# Side-chain swaps in a nanobody against the DNA polymerase V autoproteolytic subunit

The target was the translesion error-prone DNA polymerase V autoproteolytic subunit from Alphaproteobacteria.

Target sequence: MLDSISYIGPIHSGLALSLPLAPSKVHCGFPSAAEDWLEDKLDLNQKLIKSPSSTFLFRVEGESMTGVGINDGDLLIVDRSIMPKHGKVVVAMVGGDMTVKRLNLKSNPPQLDPANPHFKSITEEFTVWGVVTSSITEL

Starting nanobody, numbered sequentially along the chain: QVQLVESGGGLVQPGRSLRLSCAASGYLIRILENAWYRQAPGKQRELVASILLPTSKTYADSVKGRFTISRDNGKNTVYLQMNSLKPEDTAVYYCNVRYFDYWGQGTQVTVSS

In silico complex, binder last:
């Protein structure tokens, strides 16, 4: 079973959308902390995208990374400005194809490891294209 | 800490060759795209050559057929073989991990009679 990812495109800028973020703590025996509630807002683009000009979207096609919560059909947020280090989940190029795997720099030579025991590590030469910072699963 | 150290530049006559070296530390060159750039006086820095995979190399039109980029993964070193040098190749040459802001101090190549 081969897995892959498909490139969608760069991150598009849109209107800022700040949505209320529910507090994790409601109160401590006093009236509700409505003031805390009104002060907490979150824009998902600002939360998830630190370097828009270096950030790109991919679609996951396969199951090799399910052990880290990356499922078939998920979107990946990939940042090309982050230096890839051991243990990072990366988008990598192998033989002209792109894949998502965990970077293993402790092996010699370096390899790409799946997060699914039914898949084999990739020991061929590869180049890291970018570091995955987030995945998005639609339920 | 990422460090890039260029060497091998010098003064040469037109038609001669030089080999530039870029010794890298703090990352493995084999897992990233490596590139050579150059900057002539009064001009913007330009891409000269890049290597993504052993079989995936890119060259500026002005150097195609004369320059060859290569790497030695065991020495963690990137090379630029520059043949048939011309006066217009005169520049400071920089190696770079492409798309990252890691640069060495560069090595001067001067081609004149």
């Amino acid at each position: 079973m081969l897995d892959s990812i498909s490139y969608i495109g760069p991150i598009h800028s849109g209107l800022a959308l700040s949505l209320p973020l529910a507090p994790s703590k409601v109160h401590c025996g006093f009236p509700s902390a409505a003031e805390d509630w009104l002060e907490d807002k979150l824009d998902l683009n600002q939360k998830l995208i630190k370097s828009p000009s270096s950030t790109f979207l991919f679609r996951v096609e396969g199951e090799s990374m399910t052990g880290v919560g990356i499922n078939d059909g998920d979107l990946l947020i990939v940042d090309r400005s982050i230096m890839p280090k051991h243990g990072k989940v990366v988008v990598a190029m192998v033989g002209g194809d792109m894949t998502v795997k965990r970077l293993n720099l402790k092996s010699n030579p370096p390899q790409l490891d799946p997060a699914n025991p039914h898949f084999k590590s990739i020991t061929e030469e590869f180049t890291v294209w970018g570091v995955v910072t987030s995945s998005i699963t639609e339920l | 800490q990422v460090q890039l150290v260029e060497s091998g530049g010098g003064l040469v006559q037109p038609g001669r060759s030089l080999r530039l070296s870029c010794a890298a530390s703090g990352y493995l060159i084999r897992i990233l795209e490596n590139a050579w750039y150059r900057q002539a006086p009064g001009k913007q820095r330009e891409l000269v050559a890049s290597i993504l995979l052993p079989t995936s190399k890119t060259y500026a039109d002005s150097v195609k057929g004369r320059f060859t980029i290569s790497r030695d993964n065991g020495k963690n070193t990137v090379y630029l073989q520059m043949n048939s040098l011309k006066p217009e190749d005169t520049a400071v040459y920089y190696c770079n991990v492409r798309y990252f802001d890691y640069w060495g101090q560069g090595t001067q190549v001067t081609v004149s009679s």

All structures and binding outcomes were computed, and none was checked by experiment.

## CDR1 and its partner loops

Given I31Y/Y99E, the model expected much weaker binding than for the starting design, which served as the current lead. In CDR1, I31 had nestled against target L105, P110, F126 and V128 and shared a backbone hydrogen bond with V128. In CDR3, Y99 had rested on target R80. The candidate had no reliable pose. Tyrosine may have been too large for the hydrophobic site at position 31, but the loss of the ring at 99 could also have contributed.

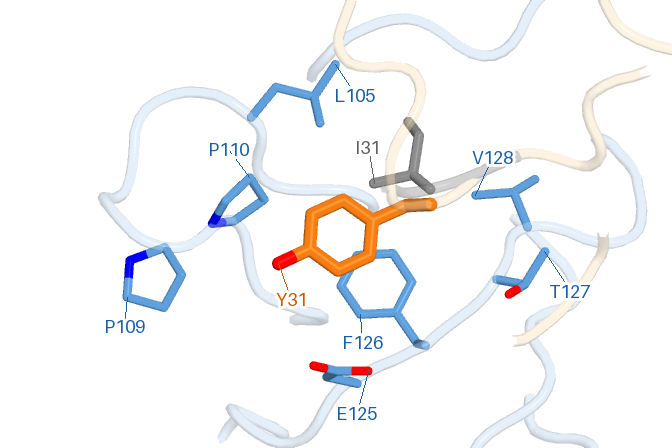
The I31Y swap near target L105, P110, F126 and V128, with the old side chain in gray, the new one in orange and target residues in blue. In every panel, a dashed line is a polar contact in that particular model; the text follows the consensus of the predictions, so the two can differ.

With L32P/L52M, predicted binding dropped sharply. L32 had covered target M83 and P84, while L52 in CDR2 had touched target M93 and T127 and hydrogen-bonded to T127 through its backbone. The model could not place this candidate with confidence. Proline restricts the backbone and lacks an amide hydrogen, so it may have distorted CDR1, although its effect was not separated from that of the flexible methionine.

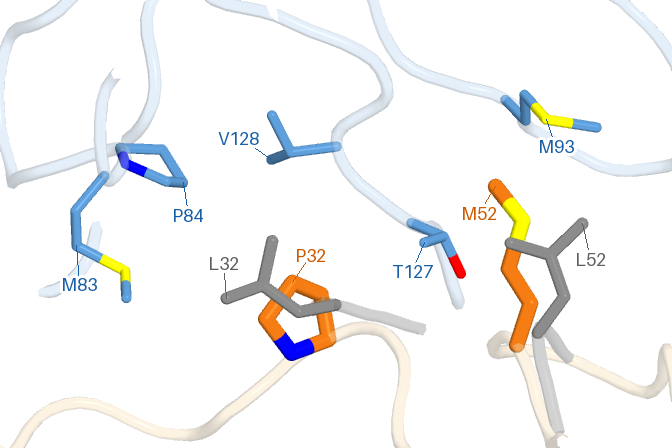
L32P/L52M laid onto the earlier design's pose, with target M83, P84, M93, T127 and V128.

The modelled affinity of R30S/I31V was lower than that of the current lead. R30 had lain against target P110 and formed a salt bridge with target E125, whereas the short, neutral serine only grazed target P110, F126 and T127. V31 kept the backbone hydrogen bond to target V128 and the packing on P110 and F126, but no longer packed against L105 or V128. Both side chains had shrunk, and either could have accounted for the decline.

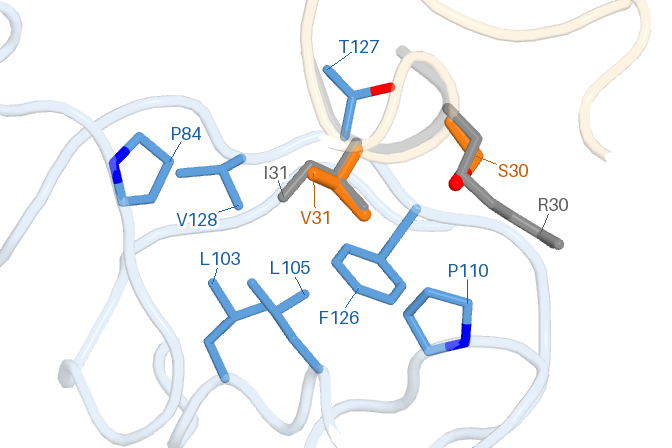
R30S/I31V beside target L105, P110, F126, T127 and V128.

R30L/L32F greatly weakened binding in the prediction. Leucine removed the charge that had paired with target E125, and phenylalanine put a rigid ring where L32 had met target M83 and P84. No dependable pose emerged, so neither swap could be singled out.

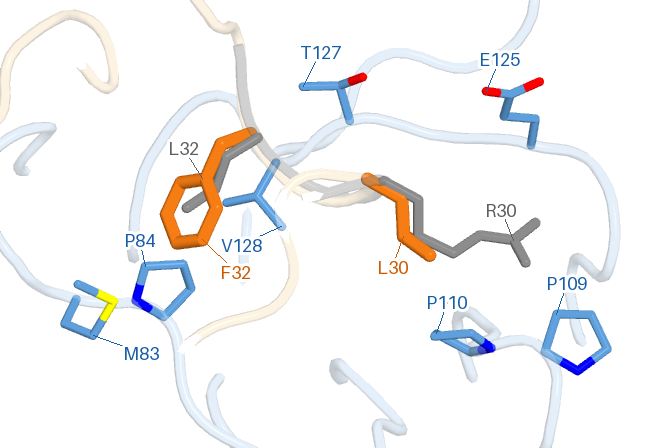
R30L/L32F near target M83, P84, P110 and E125.

## CDR3 near target R80

Given D101N, the model expected essentially unaltered binding. Neither the aspartate nor its neutral counterpart made a lasting contact with the target from this CDR3 position. Elsewhere, the salt bridge between binder R30 and target E125 disappeared, which suggested that this pairing was dispensable.

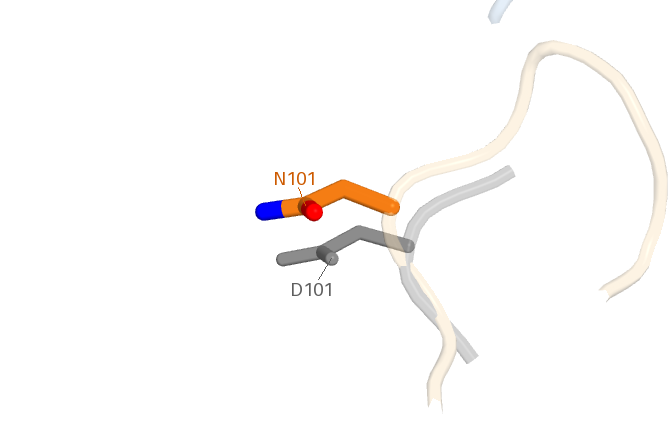
The D101N swap, with no target residue close enough to be drawn.

With Y99W, predicted binding held about steady. Tryptophan lay against target R80 as tyrosine had, consistent with the tendency of aromatic rings to pack against arginine. Binder L53 gained a contact with target M93, and binder R30 again lost its salt bridge. The larger ring offered no net advantage and was not retained.

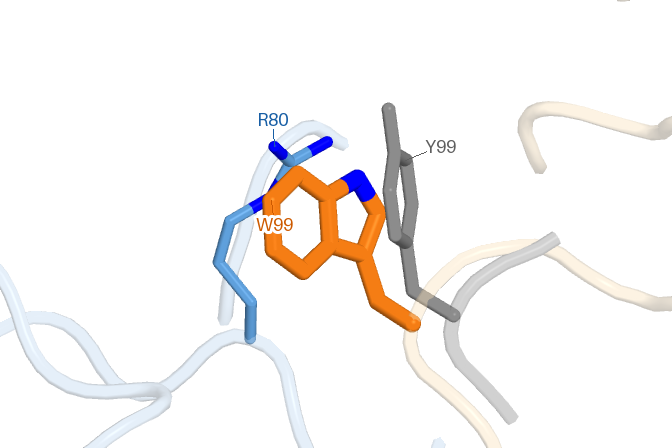
The Y99W swap next to target R80.

## The target's M83–P84 patch and E125 edge

The computed affinity of L32T/P54R fell below that of the current lead. The smaller, polar threonine gave up the leucine's contacts with target M83 and P84 and merely brushed target T127. In CDR2, R54 formed a salt bridge with target E125, which the proline had only leaned on. However, binder R30 lost its own bridge to E125, and binder L52 lost its backbone hydrogen bond to T127. The new ion pair apparently did not make up for these losses.

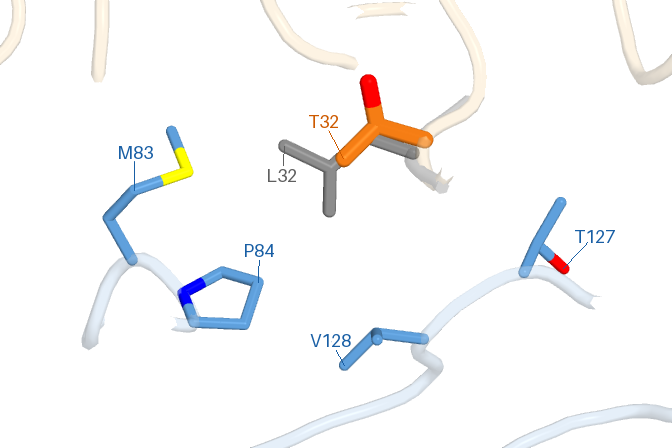
The L32T swap with target M83, P84, T127 and V128.

L32R/F100N left modelled binding roughly as it was. R32 preserved the packing on target M83 and P84, plausibly through its long aliphatic stem, and added a hydrogen bond to the backbone of target R80. F100 had spanned target S81, I82 and M83, whereas N100 touched only S81 and hydrogen-bonded to its backbone. Binder E33 gained a salt bridge with target R80, and binder L53 reached target M93 and T127. Against these gains, binder R30 lost its salt bridge and I31 its packing on target V128. The changes seemed to cancel, and the current lead stayed.

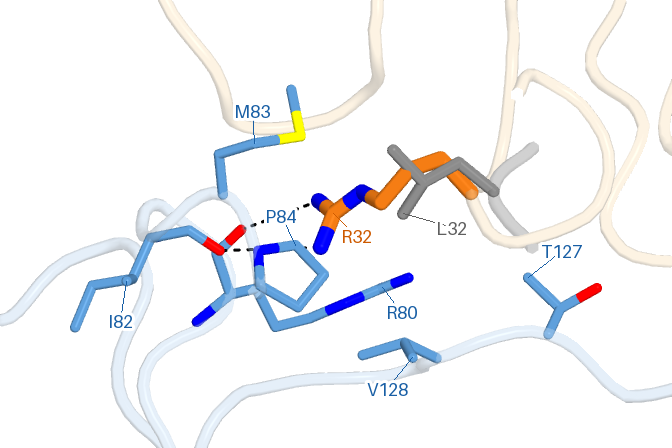
The L32R swap with target R80, I82, M83 and P84.

Given R30I alone, the model expected diminished binding and produced no convincing pose. The arginine had contacted target P110 and E125. Because earlier candidates had lost the salt bridge at no evident cost, that bond was an incomplete explanation. Serine, leucine and isoleucine had all appeared here in poorer candidates, so the arginine's length or general polarity may have mattered too.

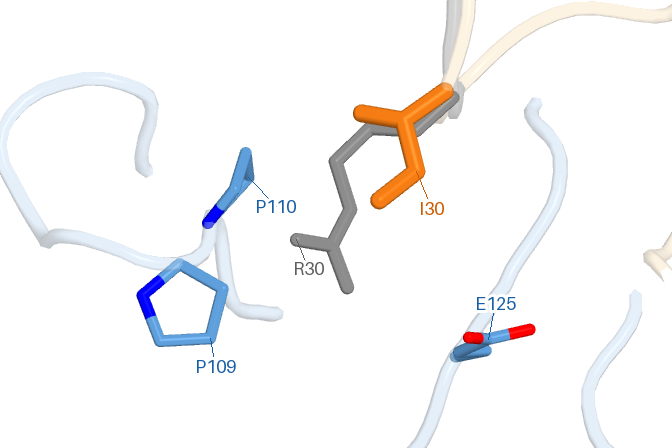
The R30I swap near target P109, P110 and E125.

With L53V, predicted binding dropped. The leucine had packed against target E125 and F126, but the shorter valine met target M93 instead. Binder R30 and framework residue R71 gained hydrogen bonds to target T127, and binder E33 paired with target R80, while the R30 salt bridge and the packing of binder I31 on target V128 were lost. The extra polar contacts did not compensate, suggesting that leucine's reach helped seat CDR2.

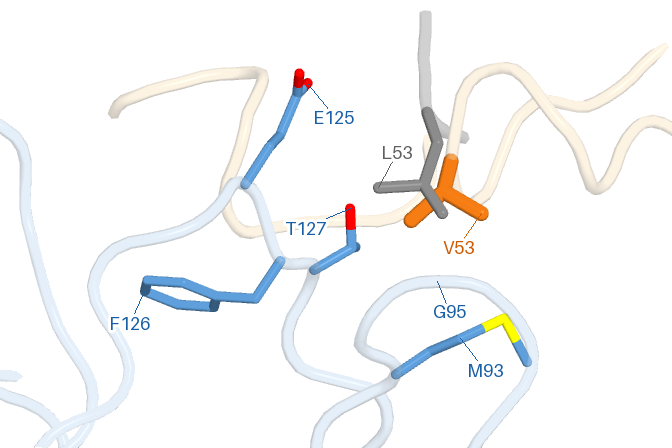
The L53V swap among target M93, E125, F126 and T127.

## CDR1 and CDR3 around target L105 and R80

The modelled affinity of I31V/R98F was higher, and this candidate became the current lead. V31 no longer packed on target V128 but kept the backbone hydrogen bond to it, along with contacts to target L105, P110 and F126. R98 had made no stable contact, and F98 touched target R80 only lightly. Binder Y27 now also packed on target P84 and L105 and hydrogen-bonded to the P84 backbone, although binder L32 left target M83. Removing a positive charge near R80 may have helped, as may the closer fit of Y27. Since I31V had also appeared in a poorer candidate and neither swap was tested alone, the credit remained with the pair.

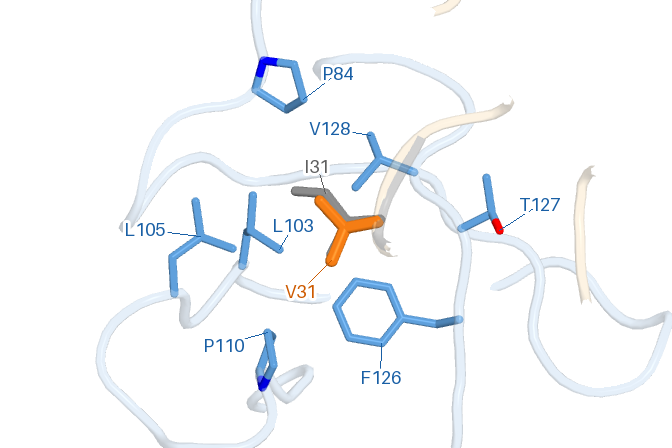
The I31V swap with target P84, L105, P110, F126 and V128.

E33N severely weakened predicted binding relative to the new lead. E33, in CDR1, had only skimmed target R80 and T127, yet its replacement left no trustworthy pose. Such slight contacts did not explain so large an effect. The glutamate had paired with R80 in two earlier candidates, so its negative charge may have been useful there.

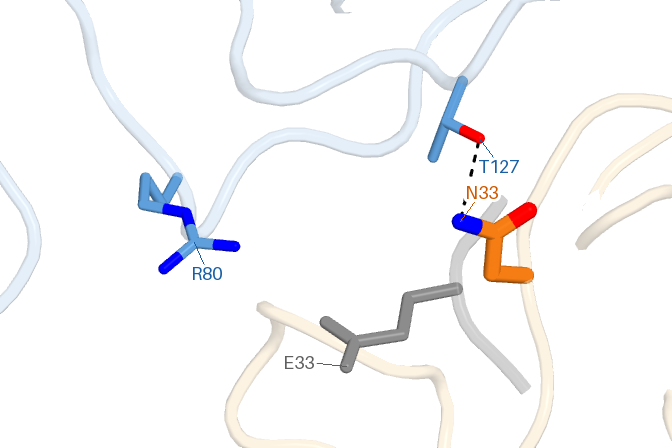
The E33N swap near target R80 and T127.

Given D101N on the I31V/R98F background, the model expected improved binding, and the swap was carried forward. D101 had lacked any persistent target contact, whereas N101 packed on target S81 and hydrogen-bonded to the backbone of target R80. Unlike aspartate, asparagine can donate a side-chain hydrogen bond to a backbone carbonyl. The same swap had made no difference in the starting design, so its benefit appeared to depend on the surrounding residues.

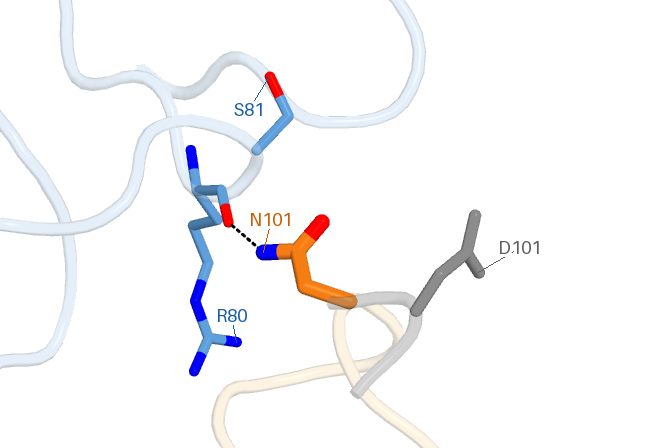
The D101N swap beside target R80 and S81.

With Y27D/Y99I, predicted binding fell steeply. Y27 had covered target M83, P84 and L105 and hydrogen-bonded to the P84 backbone, but the small, charged aspartate held none of these contacts. I99 scarcely reached target R80, on which the tyrosine had rested. Binder L28 picked up target M83, V31 traded target L105 for V128, and R71 replaced R30 as the binder's partner for target E125. These adjustments apparently could not offset the loss of two aromatic rings, whose separate contributions were unresolved.

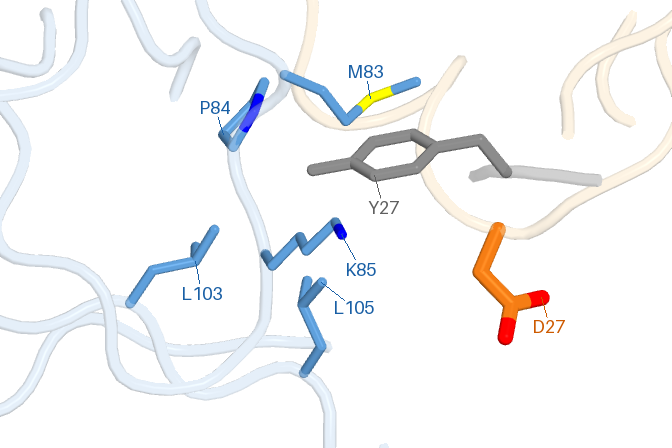
The Y27D swap near target M83, P84 and L105.

## CDR2 along target E125 and T127

The computed affinity of L52I/P54S exceeded that of the current lead, and both swaps were kept. I52 retained the leucine's contact with target M93 and its backbone hydrogen bond to target T127, and added packing against T127. P54 had simply rested on target E125, whereas S54 hydrogen-bonded to it through both backbone and side chain. Serine supplies an amide hydrogen and a hydroxyl that proline lacks, both suited to a carboxylate. The salt bridge to E125 passed from binder R30 to R71. Either swap, or both, could have produced the gain.

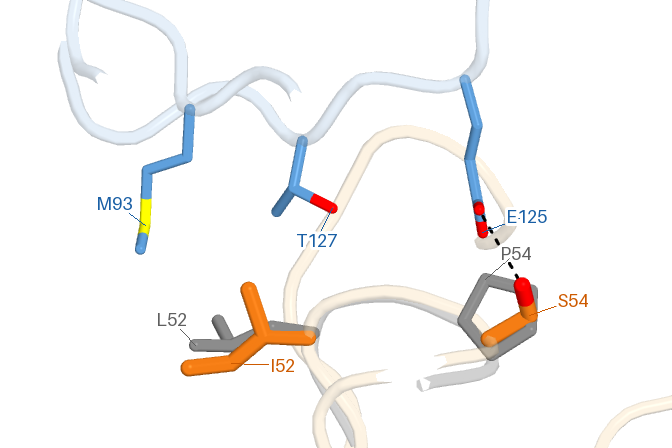
L52I/P54S with target M93, E125 and T127.

## The resulting interface

The best design carried I31V/L52I/P54S/R98F/D101N. It had a confidently modelled interface and was predicted to bind far better than the starting nanobody.

Final sequence: QVQLVESGGGLVQPGRSLRLSCAASGYLIRVLENAWYRQAPGKQRELVASIILSTSKTYADSVKGRFTISRDNGKNTVYLQMNSLKPEDTAVYYCNVFYFNYWGQGTQVTVSS

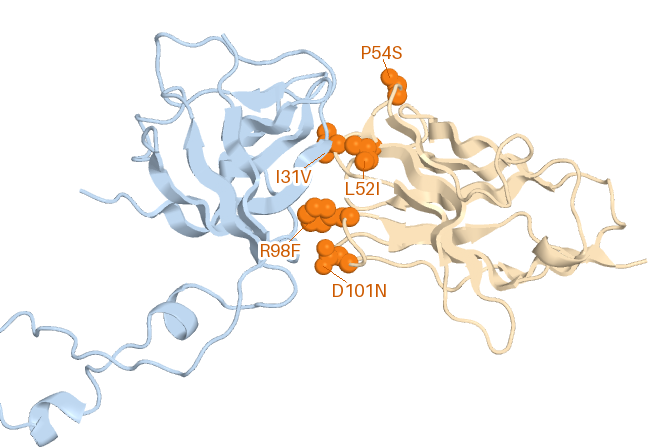
The whole final complex, with the target in pale blue, the binder in pale orange and side chains that differ from the start as orange spheres.

The predictions favored nonpolar coverage of the target's M83, P84, L105, P110 and F126. Binder Y27 supplied a ring and a hydrogen bond, while a compact branched residue at 31 packed nearby and bonded to the backbone of target V128. CDR2 was best served by isoleucine at 52 against target M93 and T127, leucine at 53 against E125 and F126, and serine at 54, which engaged E125 alongside binder R71. Target R80 suited aromatic side chains at binder positions 98 and 99. Asparagine at 101 helped only after I31V/R98F, and its contacts were not among those that persisted in the final model.

The predictions also favored keeping binder R30, even without its salt bridge, and E33, despite its sparse contacts. R30I, E33N and L53V were each unfavorable alone. Tyrosine at 31, proline, phenylalanine or threonine at 32, and removal of the rings at 27 and 99 also warranted caution, although that evidence came only from paired swaps.